The target is the phosphopantetheine attachment site from Ruminiclostridium cellobioparum.

Target (residues written without a prefix): MIQEKIKHIIAKNLDLQVPLQDIRIDTKLADIGISSITFIKIIVAIETEFDFQFDDVNLDYGKYPDLGSLISYVQFKVNE

Starting antibody Fv (heavy chain H:, light chain L:, each numbered sequentially): VH: EVQLVESGGGLVQPGGSLRLSCAASGFTIIRPLIHWVRQAPGKGLEWVGWIYPYYGVTDYADSVKGRFTISADTSKNTAYLQMNSLRAEDTAVYYCARFFRKKTETDYWGQGTLVTVSS VL: DIQMTQSPSSLSASVGDRVTITCRASQDIFDSLAWYQQKPGKAPKLLIYSADKLLSGVPSRFSGSGSGTDFTLTISSLQPEDFATYYCQQHYVQDYTFGQGTKVEIK

Backbone model:
Amino acid sequence: MIQEKIKHIIAKNLDLQVPLQDIRIDTKLADIGISSITFIKIIVAIETEFDFQFDDVNLDYGKYPDLGSLISYVQFKVNE
Amino acid sequence: EVQLVESGGGLVQPGGSLRLSCAASGFTIIRPLIHWVRQAPGKGLEWVGWIYPYYGVTDYADSVKGRFTISADTSKNTAYLQMNSLRAEDTAVYYCARFFRKKTETDYWGQGTLVTVSS
Amino acid sequence: DIQMTQSPSSLSASVGDRVTITCRASQDIFDSLAWYQQKPGKAPKLLIYSADKLLSGVPSRFSGSGSGTDFTLTISSLQPEDFATYYCQQHYVQDYTFGQGTKVEIK
Repeated sequence: MIQEKIKHIIAKNLDLQVPLQDIRIDTKLADIGISSITFIKIIVAIETEFDFQFDDVNLDYGKYPDLGSLISYVQFKVNE
Repeated sequence: EVQLVESGGGLVQPGGSLRLSCAASGFTIIRPLIHWVRQAPGKGLEWVGWIYPYYGVTDYADSVKGRFTISADTSKNTAYLQMNSLRAEDTAVYYCARFFRKKTETDYWGQGTLVTVSS
Repeated sequence: DIQMTQSPSSLSASVGDRVTITCRASQDIFDSLAWYQQKPGKAPKLLIYSADKLLSGVPSRFSGSGSGTDFTLTISSLQPEDFATYYCQQHYVQDYTFGQGTKVEIK
């Protein structure tokens, strides 16, 4: 549920040409062309969908080498 | 004690402009999304757009994109809806709202302000 | 935008009846669906969030179900105060849209 929702949020905000099923846990966020503005929109969507606020140190997309690391952070915040 | 109050509605001619205000109390307009939702007389609800004041990021429904602008002044704890190039179909009661968060809060809506676009 | 289609657009029912309203999304929205009640001259009021989560203070006769594209609001035993217009609203991926509404009238 969390993983699939995050994939859909990313796909919607990036207008990806890649099928959703090809976005994997080890997909590097740099490889899918995220701009700083687009990442902020992804954060807003995650915050509203999962009802938490990102910690300030986690607002930089460079903090997340791949999708799996972002998902792990979201899972941590949801279960906190 | 959370309260949203819209103001600035009125009669305006087609092609005209109008700015609505949404004054908040009981919370700070920073992190919550603030939405604008309208309802034409006798019709259903239509989402207009939102602002996330912390980042200054906005989004809009296709029907108003390019004509409407949402902004916020956090020092006045107020959000705004600037409506330009108004058309008859923009006639509606305009609500501002803070939608529900999954924690035990409820949604909050203002009372609405009527905008009439007519010759 | 994700399109939300409600059915029926109106219905007539008696106090005590079981009422069912459906909402269909044009794409998978998982459980990101809310149900609102609106009475004439009033702002909408949230009843259910995340498809099936009843808001605190909302009577237990209201229930929601569904996931993906098909969702249902059920009122198990209609009360006089339940005559209103009901809207579904999706809040998936920042793309907020409402259904067209279902008016529930007294028979």

All structures and effects on binding here are computed, not measured.

Step 1 makes H:Y52F, L:F30T, L:D31K and L:S32P. Initially H:Y52 touches the target's V44 and hydrogen-bonds to E47, L:F30 covers M1, E4 and K5, L:D31 forms a salt bridge with K5, and L:S32 hydrogen-bonds to E49. Together, the substitutions are predicted to loosen binding greatly. No reliable pose emerges, though lysine beside K5 may be repelled. The starting sequence remains the working design.

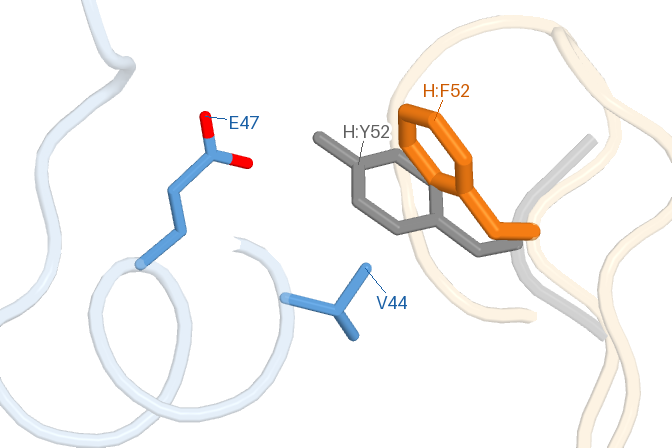
H:Y52F overlaid on the earlier pose, with the old side chain gray, the new orange, and target V44 and E47 blue. These views use one predicted model apiece and draw its polar contacts as dashes; a bond that most other predictions lack is treated as absent in the text.

Step 2 makes L:F30I, L:V93A and L:Q94N. L:F30 covers M1, E4 and K5, L:V93 touches H8, I9 and K12, and L:Q94 meets A45. Predicted binding is better, and all three carry forward. L:I30 trades M1 for H8, L:A93 retains I9 and K12, and L:N94 retains A45. Smaller side chains may fit these helices better.

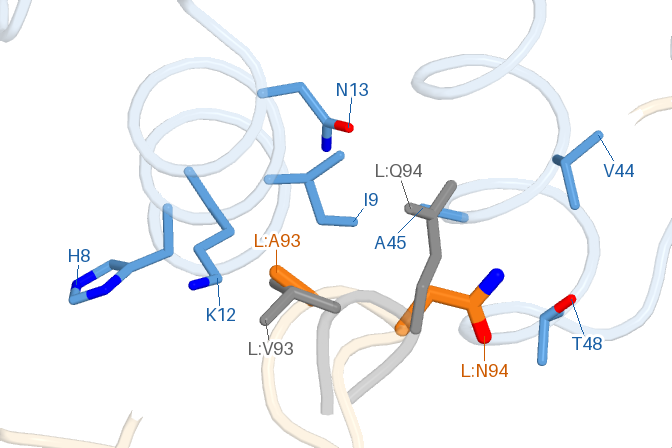
L:V93A and L:Q94N with target H8, I9, K12 and A45.

Step 3 tries H:R31Y, H:V57M, H:K103Y and L:D31Q. H:R31 pairs with E47 and L:D31 with K5, while H:V57 touches I40 and H:K103 touches D51. The bottom line is much poorer predicted binding, so the set is dropped. The variant cannot be placed confidently, perhaps because two salt bridges disappear together.

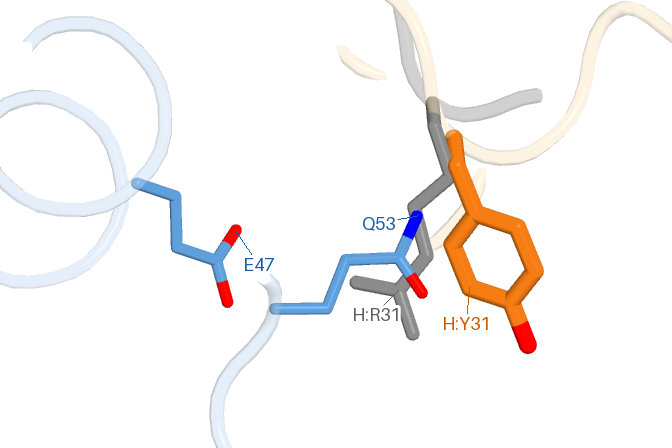
H:R31Y with target E47 and Q53.

Step 4 tries H:T58V and H:R101T. The H:T58 backbone hydrogen-bonds to K41, and H:R101 to the backbone of T48 and E49. The modeled complex suggests essentially unchanged binding, and neither is kept. H:V58 preserves the backbone bond, while H:T101 only grazes D51, so this arginine seems dispensable.

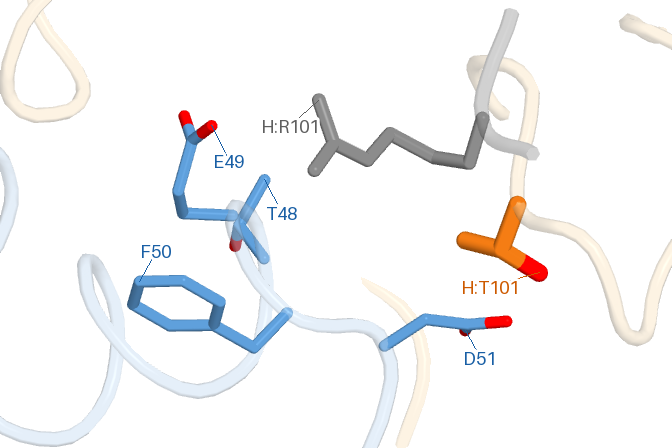
H:R101T with target T48, E49 and D51.

Step 5 makes H:R31K, H:L33I, L:D28S and L:D95N. H:R31 pairs with E47 and L:D95 with K12; the other two only brush the target. Against the working design, computed binding is worse, and the variant is set aside. H:K31 holds Q53 and L:N95 still touches K12, but both salt bridges vanish, which may contribute.

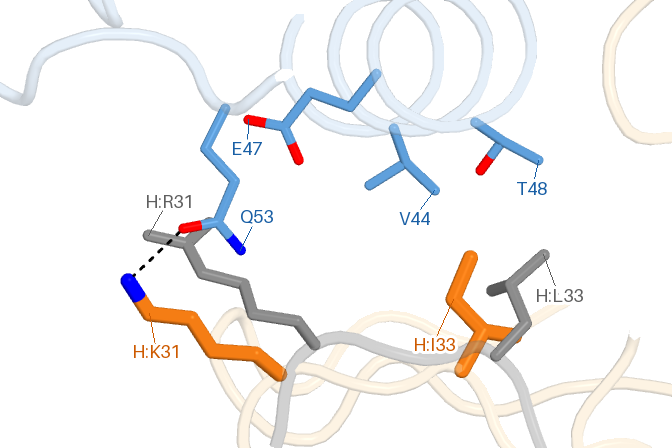
H:R31K and H:L33I with target V44, E47, T48 and Q53.

Step 6 combines H:D59W, H:K102R, L:Y92H and L:D95W. H:D59 grazes K41, H:K102 grazes E49 and D51, L:Y92 hydrogen-bonds to H8, and L:D95 pairs with K12. Built into the working design, these are predicted to preserve binding, and none is adopted. L:H92 keeps the H8 bond. The same two salt bridges vanish as in step 5, but tryptophan packing against K41 and K12 may compensate.

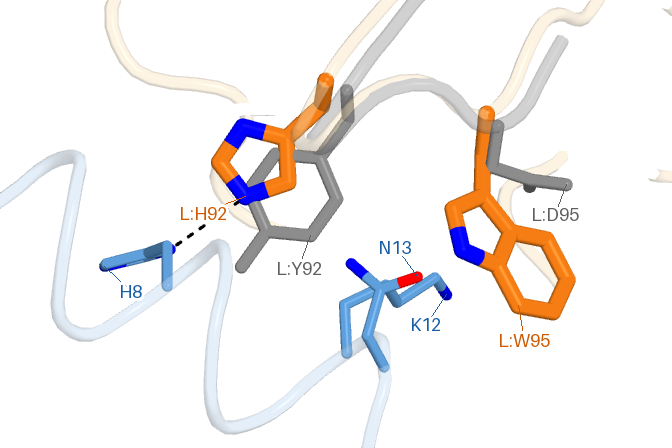
L:Y92H and L:D95W with target H8, K12 and N13.

Step 7 makes H:Y52N and H:D107E. H:Y52 touches V44 and hydrogen-bonds to E47; H:D107 has no lasting contact. Binding is expected to be better, and both are kept. H:N52 stays against V44, while H:Y55 takes over the E47 bond, possibly given room by its smaller neighbor. H:E107 remains off the interface.

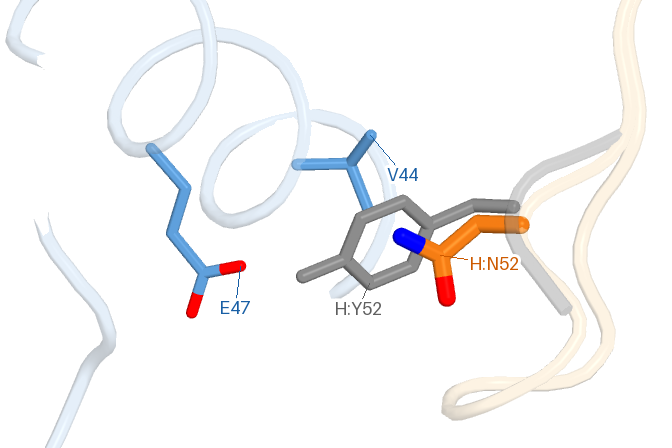
H:Y52N with target V44 and E47.

Step 8 tries H:R101V, L:I30Y, L:D31N and L:N94E. H:R101 now pairs with D51 and L:D31 with K5; L:I30 covers E4, K5 and H8, and L:N94 meets A45. The upshot is far poorer predicted binding, so none stays. The pose shifts: H:V101 disengages, L:Y30 lies against M1 and E4, and L:N31 and L:E94 scarcely reach the target. A weakened light-chain grip around K5 and H8 is a plausible cause.

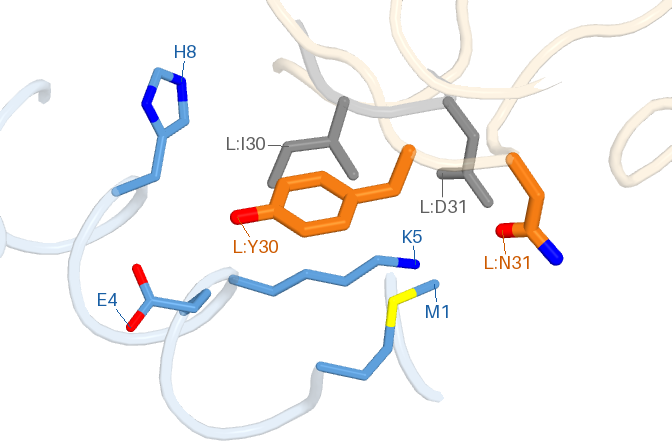
L:I30Y and L:D31N with target M1, E4, K5 and H8.

Step 9 makes H:Y54I, H:Y55E and H:R101K. H:Y54 hydrogen-bonds to D56, H:Y55 nestles among I40, I43, V44, E47 and L59, and H:R101 pairs with D51. Modeling suggests much looser binding, and the set is dropped. No dependable pose results, but glutamate probably suits neither that hydrophobic patch nor the acidic E47.

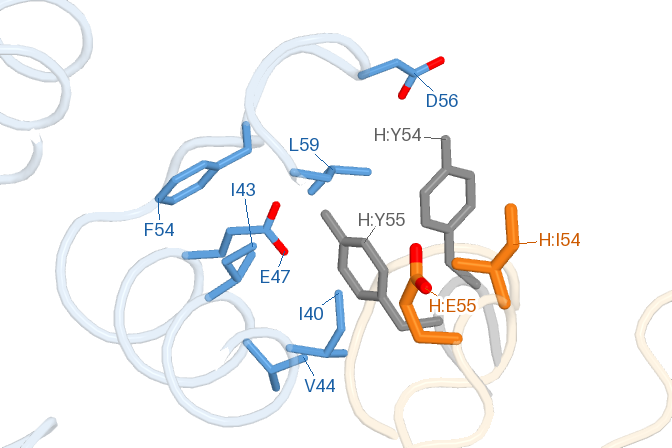
H:Y55E and H:Y54I with target I40, I43, V44, E47, D56 and L59.

Step 10 combines H:V57L, H:R101G, H:K103R and L:D95T. H:V57 touches I40, H:R101 and H:K103 engage D51, and L:D95 touches K12. Compared with the working design, computed binding is better, and all four carry forward. H:L57 rests on K41 and V44, H:R103 reaches V78 and the K77 backbone, and H:G101 and L:T95 make only faint contact. The H:K102 and H:T104 backbones gain bonds to D51, perhaps because glycine lets the loop settle around it.

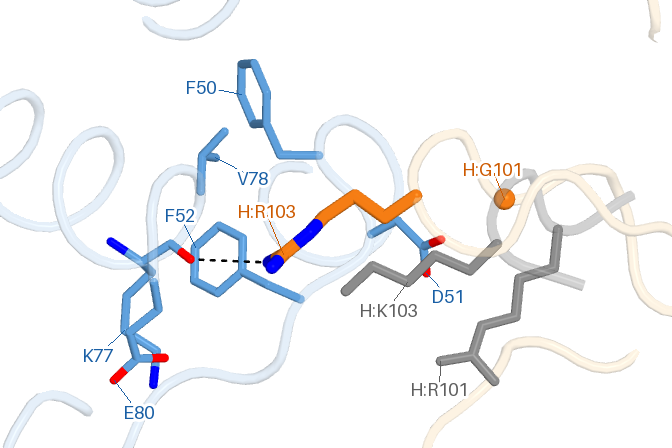
H:K103R and H:R101G with target D51, K77 and V78.

Step 11 tries H:P32I, H:P53A, H:T104L and L:S32N. Neither proline has a stable target contact, H:T104 hydrogen-bonds to D51, and L:S32 grazes K5 and E49. Introduced together, they are predicted to tighten binding and join the working design. L:N32 hydrogen-bonds to K5, and H:L104 keeps the backbone bond to D51. The new bond may help; any effect of replacing the prolines is presumably indirect.

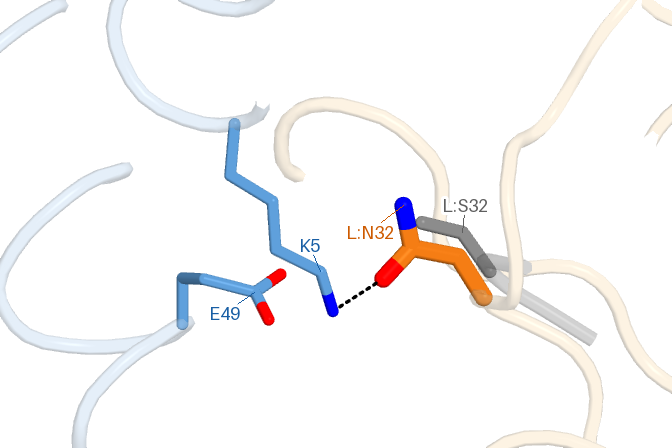
L:S32N with target K5 and E49.

Step 12 makes H:R31E, H:Y55V, H:R103W and L:A93K. H:R31 pairs with E47 and D56, H:Y55 covers the hydrophobic patch, H:R103 bonds to D51, K77 and V78, and L:A93 touches I9 and K12. Expected binding is far worse, so none is retained. The pose is uncertain, but H:E31 and L:K93 would both face like charges, and valine would cover less of the patch.

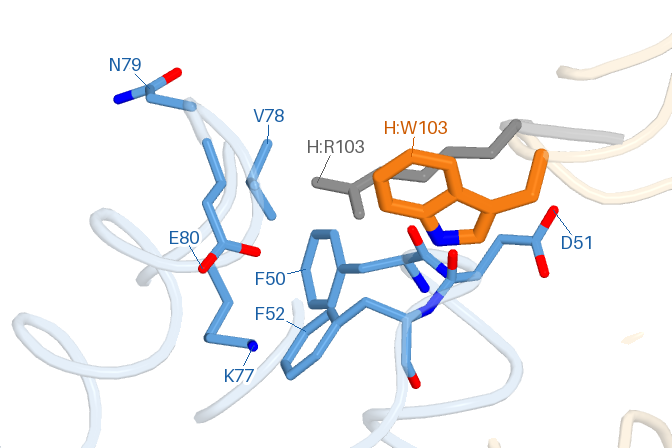
H:R103W overlaid on the earlier pose, with target D51, K77 and V78.

Step 13 tries H:R103A, H:L104Q, L:N32G and L:Y96L. H:R103 bonds to D51, K77 and V78, H:L104 to D51 and L:N32 to K5, while L:Y96 brushes T48. The result is much poorer predicted binding, and the working design stands. Of those bonds, only the one from the H:A103 backbone to D51 survives, and H:K102 loses its salt bridge with E49. This thinner polar network probably explains the decline.

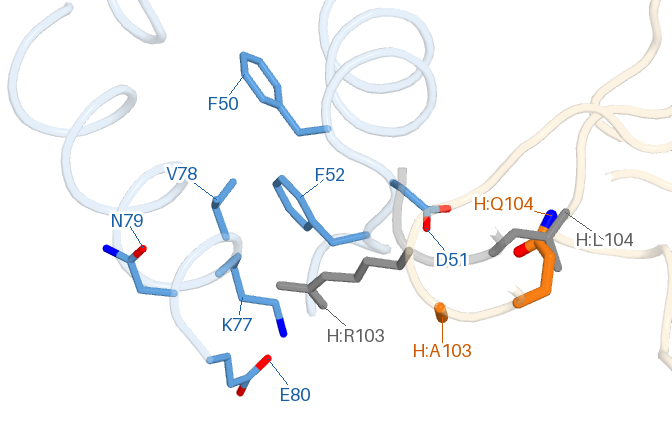
H:R103A and H:L104Q with target D51, K77 and V78.

Step 14 combines H:R31K, H:Y55P, L:D28E and L:N94V. H:R31 pairs with E47 and D56, H:Y55 covers its patch, L:N94 meets A45, and L:D28 has no lasting contact. Modeling suggests far looser binding, and the set is discarded. No trustworthy pose emerges; proline presumably cannot supply tyrosine's packing or its bond to E47.

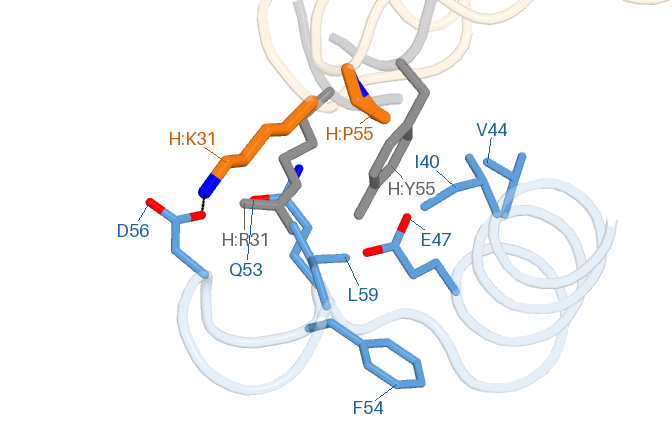
H:R31K and H:Y55P with target I40, V44, E47, D56 and L59.

Step 15 makes H:I30S, H:F99L, H:L104T and L:N94P. H:I30 and H:F99 lack stable target contacts, the H:L104 backbone bonds to D51, and L:N94 meets A45. Against the working design, computed binding is far worse, so none is kept. H:T104 retains the bond, while L:P94 moves to K12 and N13. H:Y54 and L:N32 lose their hydrogen bonds. Altered loop shapes may be responsible, but the contacts single out no substitution.

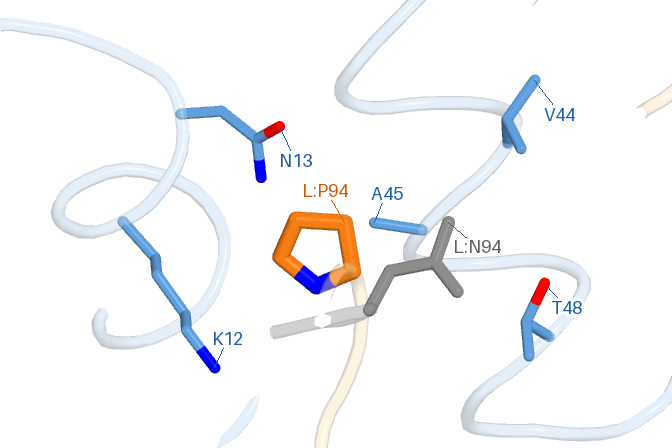
L:N94P with target K12, N13 and A45.

The best design overall comes from step 11, includes the substitutions of steps 2, 7 and 10, and is predicted to bind far better than the start, with a confidently modeled interface.

Final sequence: VH: EVQLVESGGGLVQPGGSLRLSCAASGFTIIRILIHWVRQAPGKGLEWVGWINAYYGLTDYADSVKGRFTISADTSKNTAYLQMNSLRAEDTAVYYCARFFGKRLETEYWGQGTLVTVSS VL: DIQMTQSPSSLSASVGDRVTITCRASQDIIDNLAWYQQKPGKAPKLLIYSADKLLSGVPSRFSGSGSGTDFTLTISSLQPEDFATYYCQQHYANTYTFGQGTKVEIK

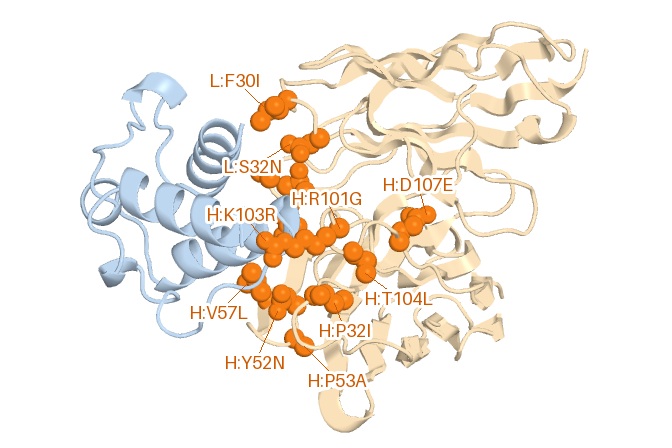
The final complex, with the target pale blue, the binder pale orange and side chains that differ from the start as orange spheres.

Since substitutions always come in groups, individual preferences are inferred. The predictions favor tyrosine at H:55 on the I40, I43, V44 and L59 patch, supported by hydrophobic H:W50 and H:L57 and a compact H:N52. They favor arginine at H:31 for E47 and D56, and at H:103 for the K77 and V78 backbone, with the backbone of H:102 to H:104 surrounding D51. On the light chain, they favor acidic L:D31 and polar L:N32 at K5, a hydrogen-bonding ring at L:92 against H8, and modestly sized L:I30, L:A93 and L:N94. They disfavor replacing H:Y55, removing or reversing the charge at H:31 or L:31, and stripping the polar contacts around D51 and K5.